The target was a thioesterase from Alphaproteobacteria, with this sequence: MSDMRETFRGIVLPGQCDHFGHLNVRYYAHFFDDGAFHLWSLFGYSLRDMRAQGFHTVVAHTATDYLRELIAGDLFVIRGAFIHLGTKSVRYRQEMWHADTGDLHARQEGVEVFFDPDTRAARALPDAVRATIAPHVVRSPAGQNN

The starting binder was an antibody Fv, made of heavy and light variable domains: VH: QVQLQESGPGLVKPSETLSLTCTVSGFSIEYNYWHWVRQAPGKGLEWLGVIDDTGLQLYNTPFTSRLTISVDTSKNQFSLKLSSVTAADTAVYYCARSQLGAFDHWGQGTLVTVSS VL: EIVLTQSPDFQSVTPKEKVTITCRASQSVGNELHWYQQKPDQSPKLLIKHATTLHSGIPSRFSGSGSGTDFTLTINSLEAEDAATYYCQQDYGKPRTFGQGTKLEIK

Here is the predicted structure of the unmutated complex.
Amino acid sequence: MSDMRETFRGIVLPGQCDHFGHLNVRYYAHFFDDGAFHLWSLFGYSLRDMRAQGFHTVVAHTATDYLRELIAGDLFVIRGAFIHLGTKSVRYRQEMWHADTGDLHARQEGVEVFFDPDTRAARALPDAVRATIAPHVVRSPAGQNN
Amino acid sequence: QVQLQESGPGLVKPSETLSLTCTVSGFSIEYNYWHWVRQAPGKGLEWLGVIDDTGLQLYNTPFTSRLTISVDTSKNQFSLKLSSVTAADTAVYYCARSQLGAFDHWGQGTLVTVSS
Amino acid sequence: EIVLTQSPDFQSVTPKEKVTITCRASQSVGNELHWYQQKPDQSPKLLIKHATTLHSGIPSRFSGSGSGTDFTLTINSLEAEDAATYYCQQDYGKPRTFGQGTKLEIK
């Protein structure tokens, strides 16, 4: 839990719900995407910072488990952490919790790949990024704990 | 009704491996954080580590070389192995679940004595 | 590592009294501070989560306050069954840590 940081807070609006009155799946993705940007920003890597340092990331993969519905008026919080550092990529975990009940409503893992915006080629993590993030990485399951 | 139950040998010889299993009943082990906490006789509580159903894990620093926590989702269980034990490892061992960092469910605890 | 220091270590108390127990963190833990009760030969029981939120099923005579580094557990109108050891616990830092405990005894 300590390695999982709050990255986003919100409320479900009526216009974000499907015909059953439940938060549309696209808004889970929307809020998790916002959470991921805030996760980077917590480590000093907003989009502005990344541009200034000459790199970008792109999302290469996401997997989301939807566990409980949210309805209009529900308050939620997203918590996130980096869980693995590759040569050219990072993996992160994000969790969407109901702010009042404390129940887990959704869980996501994502992979972002680093690239040079000028050459449009994949690149290794900058040394400074790796050094800043590595102490805060929660250990990945990578088949070692199955 | 939700229950956590520790099981394993109550007596372990020095230098051997302490091995415990927590059996979870009343709900799935999936999508939860599972902890081991211990309490030496007459002492306070000491957190050992956490694992989730995907194997994402974190250990308390003094134990990183000796502790292995594992999960078996098919049996709805998670386990602790602590190698190279000494008398200092004698304690009641608890398994617990956390929800947003608070331990809201605890096992009954099991005493493990390290003695020749 | 974040050290939690409780005060007092021991207190003899009379039923119906108001009891306060403090927990001081060595650095800020925000609101990520929880309180537990442990009776002899029993596992701990969650009382208060996130500094101030009463856990489901816990009597309203228990309350929590504070944030950052200074936290208080209050028992209004102590009952005999409240004789126990009380622990604070933080989950802000990498290792979760507990306070050393506060033992309440009935006079």

The site combined target strands bearing Asp65, Arg79, Arg93, Glu95, Trp97 and Arg107 with the N-terminus and the loops around Gly102 and Val138. Heavy Asp52 formed salt bridges with Arg93 and Arg107, heavy Asp53 also paired with Arg107, and heavy Thr54 hydrogen-bonded to Arg93. Heavy Tyr31 and Tyr33 bonded to Asp65 and Glu95 respectively, heavy Leu100 rested on Trp97, and the light chain reached Ser2 and Arg79.

Binder residues are labelled heavy or light, and unlabelled residues belong to the target. Numbering is sequential along each chain, with no antibody scheme applied. Every structure, gain, loss and neutral result described here was computed rather than measured.

The first step made the substitution heavy L58Q in CDR-H2, and its predicted effect was positive. The leucine had only grazed Asp3, whereas the glutamine lay against Met1 and hydrogen-bonded to the backbone of Ser2. An amide probably suited this exposed stretch of main chain, although light Asp91 and light Arg96 lost their bonds to Ser2. This design became the running best.

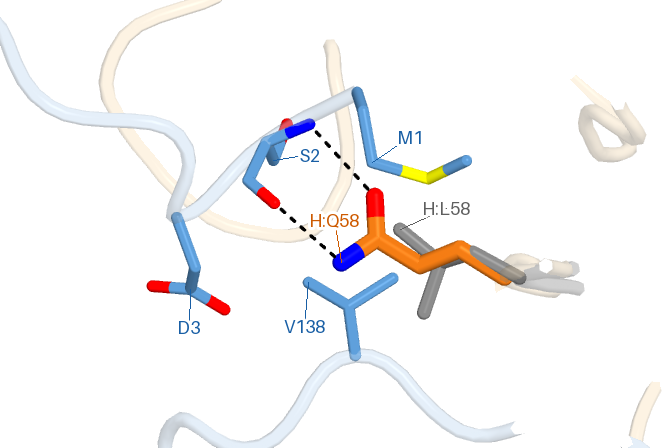
Heavy L58Q is shown near Met1, Ser2, Asp3 and Val138, with the old side chain gray, the new one orange and the target residues blue. Each close-up shows one of several predicted models, with close polar atoms joined by dashes; the discussion ignores those that don't recur across predictions.

Light R96E, in CDR-L3, came next and was also expected to help. The arginine had packed against Met1, while the glutamate only brushed Met1 and Ser2. Hydrogen bonds appeared elsewhere, from heavy Tyr33 to Arg93, from the light Asp91 backbone to Ser2, and from light Lys94 to the Val137 backbone. The glutamate's own contacts did not explain the gain, but reversing a positive charge may have suited this arginine-rich site. The substitution was kept.

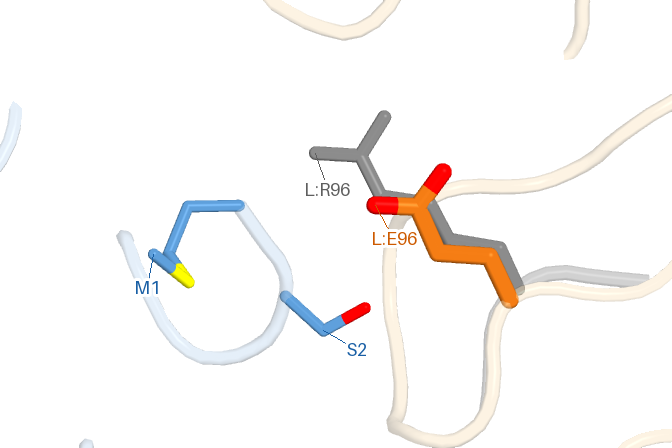
Light R96E is shown beside target Met1 and Ser2.

In the same loop, light K94P had a neutral predicted effect. Proline gave up the lysine's bond to the Val137 backbone and settled against Ser2 and Asp3. Heavy Gln58 moved its hydrogen bond from Ser2 to Asp3, and heavy Tyr33 let go of Arg93 while meeting Trp97. These exchanges apparently balanced, and the lysine stayed.

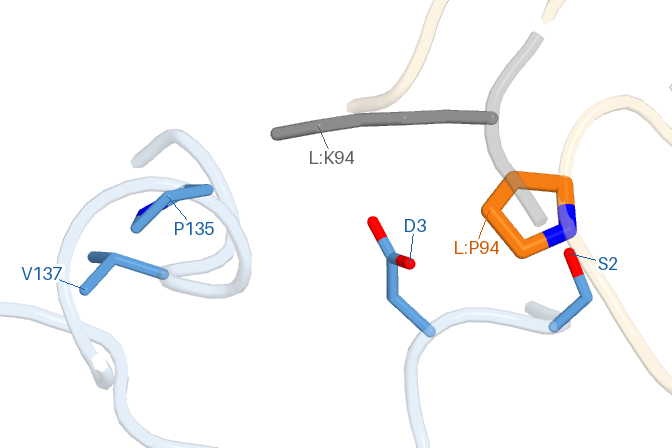
Light K94P is shown with target Ser2, Asp3, Pro135 and Val137.

The next step combined heavy E30K, light E32Y and light D91E, and together they were expected to help. Heavy position 30 had no lasting contact before or after. At light position 32, a salt bridge to Arg79 gave way to a tyrosine that lay against Arg5 and Arg79 and bonded to the Glu6 backbone. Light Glu91, longer than the aspartate it replaced, took over the salt bridge and kept its backbone bond to Ser2.

Heavy Gln99 also gained a bond to Asp103, and heavy Leu100 met Val77 and Arg79, while the recent bonds from heavy Tyr33 to Arg93 and light Lys94 to Val137 disappeared. Fuller packing around Arg79 was a plausible cause, though no single substitution could be credited. All three entered the running best.

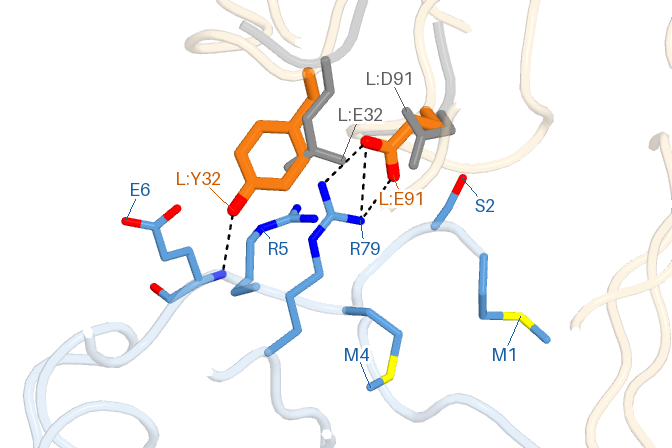
Light D91E and light E32Y are shown with target Met1, Ser2, Met4, Arg5, Glu6 and Arg79.

For heavy T54D, in CDR-H2, the predicted effect was strongly negative. The threonine had bonded to Arg93, but the aspartate hydrogen-bonded to Thr87, Lys88 and Ser89, with the antibody in a different pose. An acid near an arginine can look attractive, yet placing another directly after heavy Asp52 and Asp53 may have crowded too much charge into the loop. Threonine was retained.

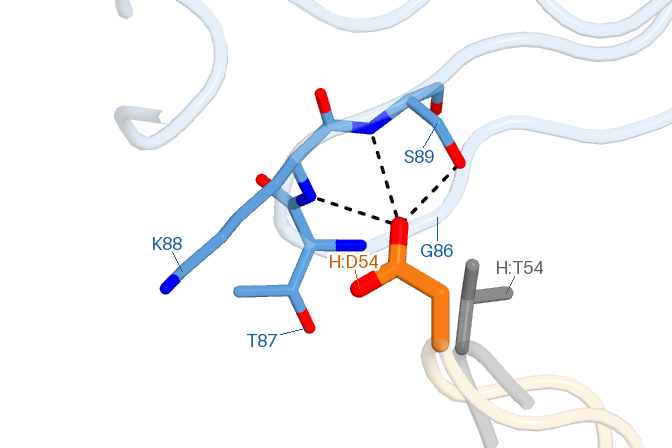
Heavy T54D is shown near target Gly86, Thr87, Lys88 and Ser89, with the old binder laid onto the new pose.

Heavy T54Y, Q58F and Q99L were then tried together and were expected to hurt badly. No reliable pose emerged, so the new contacts could not be read. The original side chains had hydrogen-bonded to Arg93, to Ser2, and to Gly102 and Asp103, respectively. Bulkier or less polar replacements may have disturbed several parts of the interface at once, and none was carried forward.

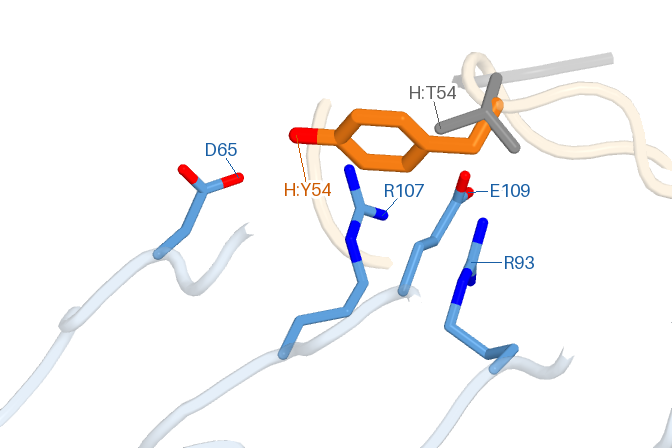
Heavy T54Y is shown near target Asp65, Arg93, Arg107 and Glu109, with the variant laid onto the earlier design's pose.

Heavy Q99Y, in CDR-H3, had a negative predicted effect. Like glutamine, the tyrosine lay against Trp97 and Gly102, but it bonded to the backbones of His98 and Ala99 in place of Gly102 and Asp103. Farther away, heavy Tyr31 lost Asp65 and heavy Asp52 lost its salt bridge to Arg107. New packing elsewhere apparently failed to repay these polar losses, so the running best stood.

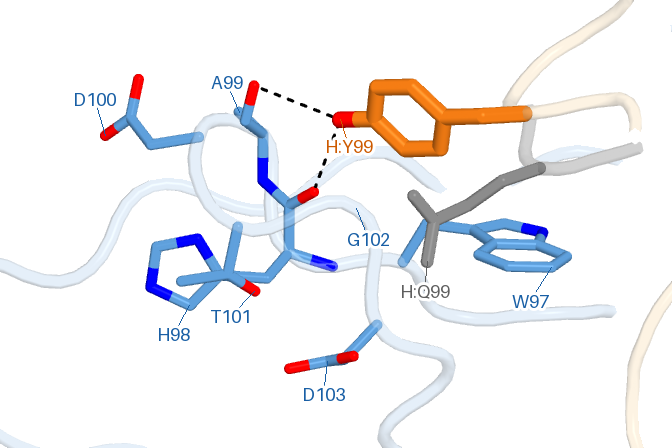
Heavy Q99Y is shown against the target stretch from Trp97 to Asp103.

Another step restored three starting residues through heavy Q58L, light Y32E and light E91D, and it was expected to hurt. Heavy Leu58 touched Met1 and Val138 but could not make the glutamine's bond to Ser2. Light Glu32 recovered the Arg79 salt bridge at the cost of the tyrosine's contacts with Arg5 and Glu6, and light Asp91 hardly reached the target. Heavy Gln99 also lost Asp103, and heavy Leu100 lost Val77 and Arg79. The result supported the earlier substitutions as a group, and they remained.

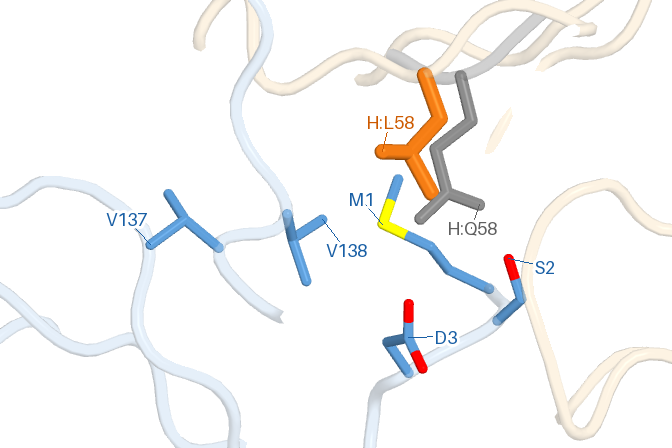
Heavy Q58L is shown with target Met1, Ser2, Asp3, Val137 and Val138.

With heavy L56Y, in CDR-H2, the predicted effect was large and negative. The leucine had nestled among Ile83, Arg93, Val138 and Arg139. Tyrosine kept Ile83 and Arg93, reached Met1 and bonded to Glu109, but it left Val138 and Arg139, and heavy Tyr31 lost Asp65 and Arg107. The ring probably fitted this niche poorly enough to outweigh its new hydrogen bond. Leucine stayed.

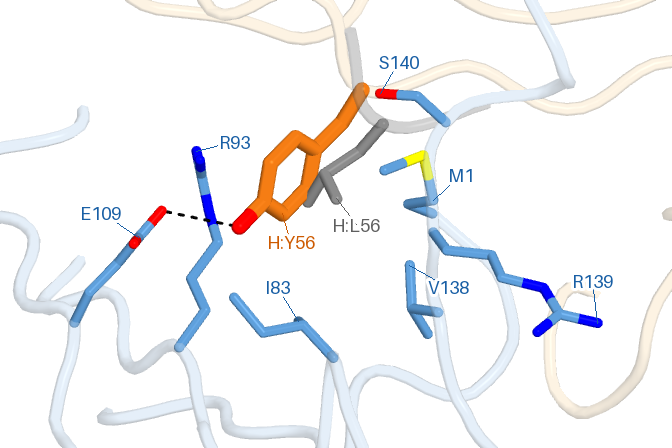
Heavy L56Y is shown among target Met1, Ile83, Arg93, Glu109, Val138, Arg139 and Ser140.

Heavy G101W, in CDR-H3, was expected to hurt as well. The glycine had made only glancing contact with Arg79, and the tryptophan leaned on target Gly102. Heavy Gln99 lost its packing against that same residue, and heavy Leu100 lost Val77. Despite some gains elsewhere, the indole seemed to displace its neighbours, and it was dropped.

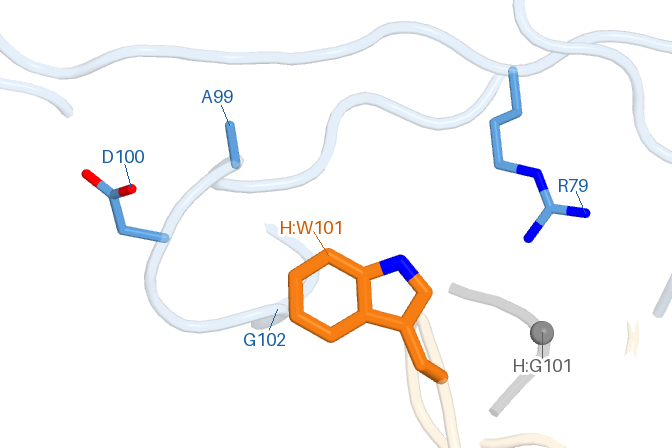
Heavy G101W is shown with target Arg79, Ala99, Asp100 and Gly102.

Heavy Y31E, D53Q and Q57V followed as a set, with a negative predicted effect. Heavy Glu31 found a salt bridge with Arg68 but surrendered the tyrosine's bond to Asp65 and its packing against Asp65, Leu67 and Arg107. Heavy Gln53 had no charge to pair with Arg107, and heavy Asp52 lost that partner too. Heavy position 57 went from faint contact to none that persisted. A looser hold around Arg107 was a likely cause, though the substitutions were not separated. The set was discarded.

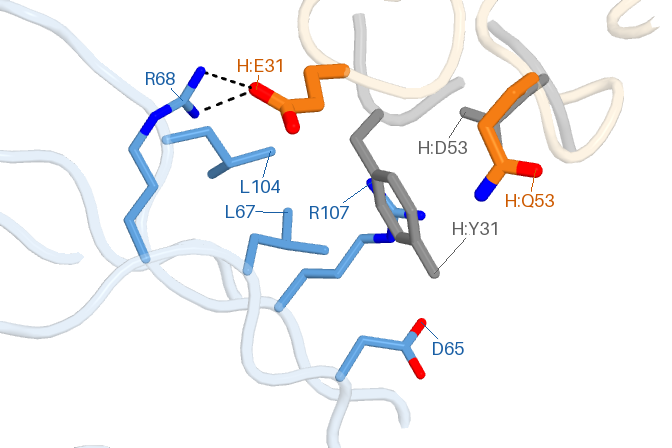
Heavy Y31E and D53Q are shown with target Asp65, Leu67, Arg68, Leu104 and Arg107.

Tried alone, heavy Q99L was expected to hurt. Leucine preserved the packing against Trp97 and Gly102 but could not hydrogen-bond to the Gly102 backbone or Asp103, and light Glu91 lost its backbone bond to Ser2. As with tyrosine at this position, covering the surface without engaging Asp103 seemed insufficient. Glutamine was kept.

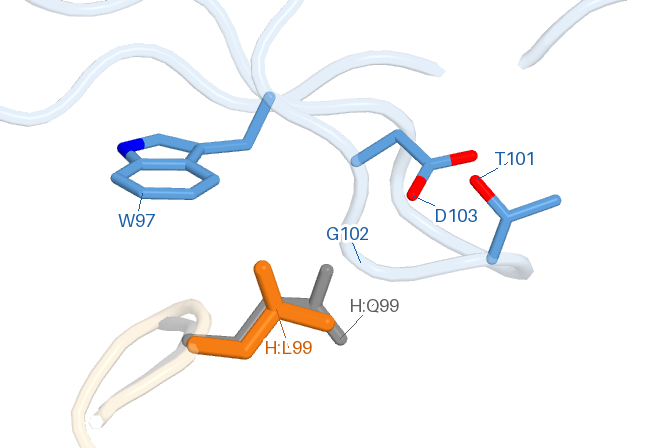
Heavy Q99L is shown beside target Trp97, Thr101, Gly102 and Asp103.

At the same position, heavy Q99R was predicted to make little difference. Arginine still lay against Trp97 and bonded to the Gly102 backbone, and it turned the Asp103 hydrogen bond into a salt bridge, while heavy Leu100 lost Val77. This fitted the idea that a polar partner for Asp103 mattered, whether charged or not. The running best was unchanged.

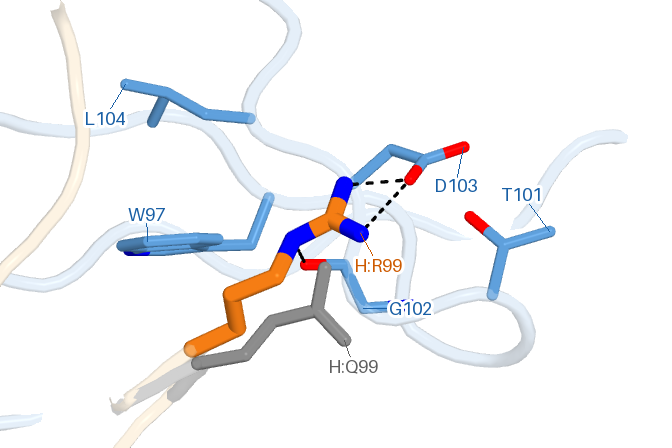
Heavy Q99R is shown beside target Trp97, Thr101, Gly102, Asp103 and Leu104.

The predicted effect of heavy Y33W, in CDR-H1, was neutral. Tryptophan maintained the tyrosine's contact with Met1 and its hydrogen bond to Glu95, and it also reached Met4. Some bonds shifted elsewhere, including the loss of that between heavy Gln99 and Gly102. Either aromatic hydrogen-bond donor appeared to serve, and tyrosine remained.

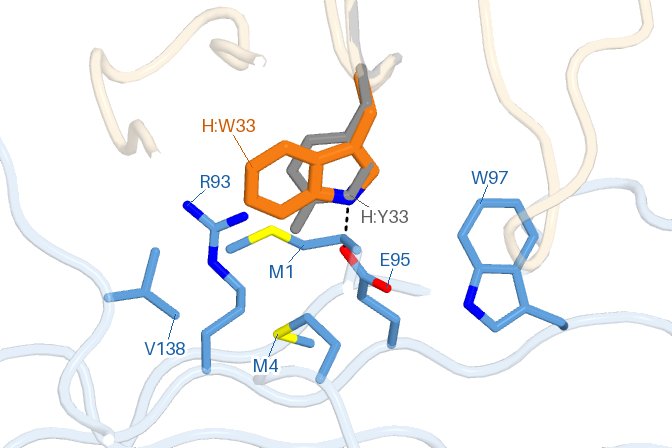
Heavy Y33W is shown with target Met1, Met4, Arg93, Glu95, Trp97 and Val138.

Light K49N, a framework substitution, was expected to hurt. The lysine had just skimmed Asp100, the asparagine made no steady contact, and nothing else changed at the interface. The contacts did not explain the result, although a longer-range attraction to Asp100 may have been lost. Lysine was retained.

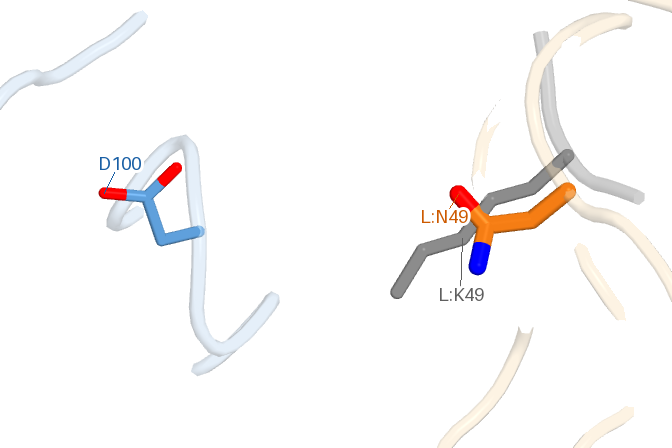
Light K49N is shown near target Asp100.

Heavy L100F, in CDR-H3, was expected neither to help nor to hurt. Phenylalanine covered Val77, Arg79 and Trp97 as leucine had, adding Gly102 but losing the backbone hydrogen bond to Arg79. The patch seemed to accept either hydrophobic side chain without rewarding the larger one, so leucine stayed.

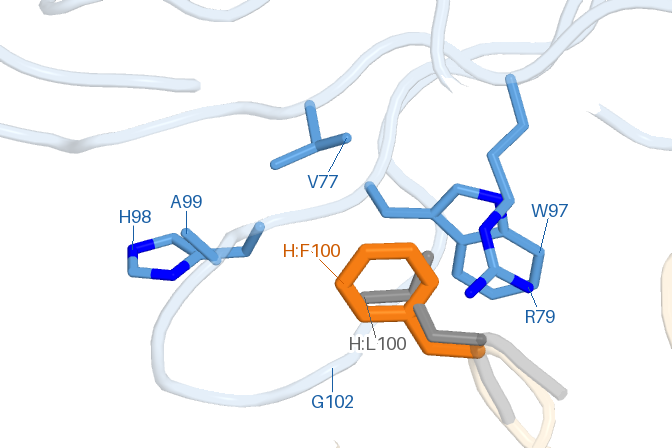
Heavy L100F is shown with target Val77, Arg79, Trp97, His98, Ala99 and Gly102.

Light E91L, in CDR-L3, also had a neutral predicted effect. Leucine gave up the Arg79 salt bridge and the backbone bond to Ser2 and rested against Met1, while heavy Gln58 formed new bonds to Ser2 and Asp3. The salt bridge therefore appeared replaceable, a reason not to credit it alone for the earlier combined gain. The substitution was not adopted.

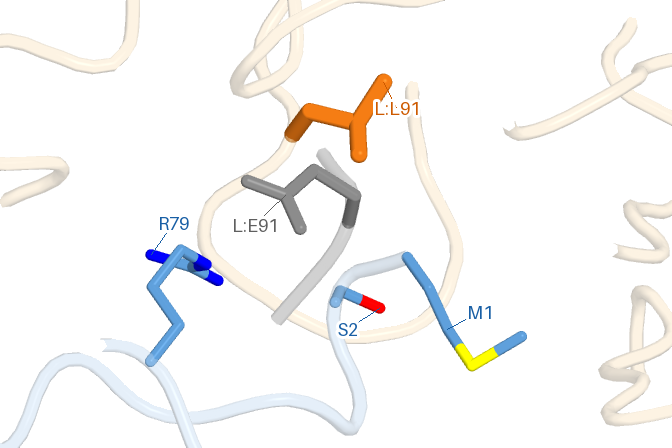
Light E91L is shown with target Met1, Ser2 and Arg79.

The best design overall came from the fourth step and carried heavy E30K and L58Q with light E32Y, D91E and R96E. Its predicted improvement over the start was large, and its interface was modelled with confidence.

Its sequence was: VH: QVQLQESGPGLVKPSETLSLTCTVSGFSIKYNYWHWVRQAPGKGLEWLGVIDDTGLQQYNTPFTSRLTISVDTSKNQFSLKLSSVTAADTAVYYCARSQLGAFDHWGQGTLVTVSS VL: EIVLTQSPDFQSVTPKEKVTITCRASQSVGNYLHWYQQKPDQSPKLLIKHATTLHSGIPSRFSGSGSGTDFTLTINSLEAEDAATYYCQQEYGKPETFGQGTKLEIK

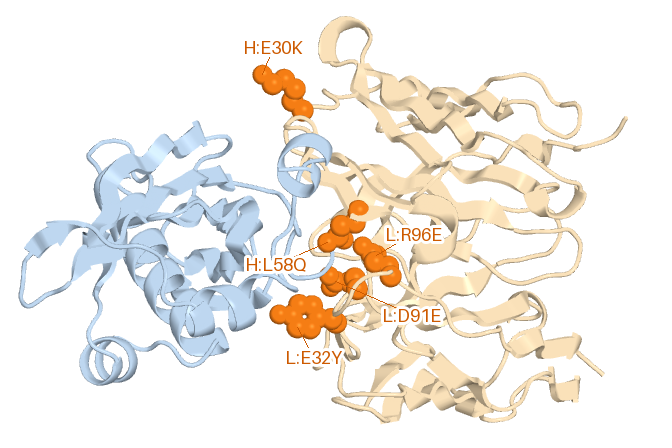
The whole final complex is shown with the target pale blue, the binder pale orange and the side chains that differ from the start as orange spheres.

On the target's strands, the predictions favored acids at heavy 52 and 53 facing Arg93 and Arg107, threonine at heavy 54, and leucine at heavy 56 between Ile83 and Val138. They also favored tyrosine at heavy 31 over Asp65 and Leu67, and an aromatic donor at heavy 33 for Glu95. Around Trp97, they preferred glutamine or arginine at heavy 99 to reach Asp103 and accepted leucine or phenylalanine at heavy 100. Toward the N-terminus and Arg79, they favored glutamine at heavy 58, glutamate over arginine at light 96, and tyrosine at light 32, with either glutamate or leucine at light 91. The preferences at heavy 31, heavy 53 and light 32 rested only on combined substitutions.

The predictions argued against an extra acid at heavy 54, large rings at heavy 56 or 101, side chains at heavy 99 that missed Asp103, and asparagine in place of lysine at light 49. Overall, they favored adding contacts around the N-terminus and Arg79 while leaving the heavy chain's hold on Asp65, Arg93 and Arg107 intact.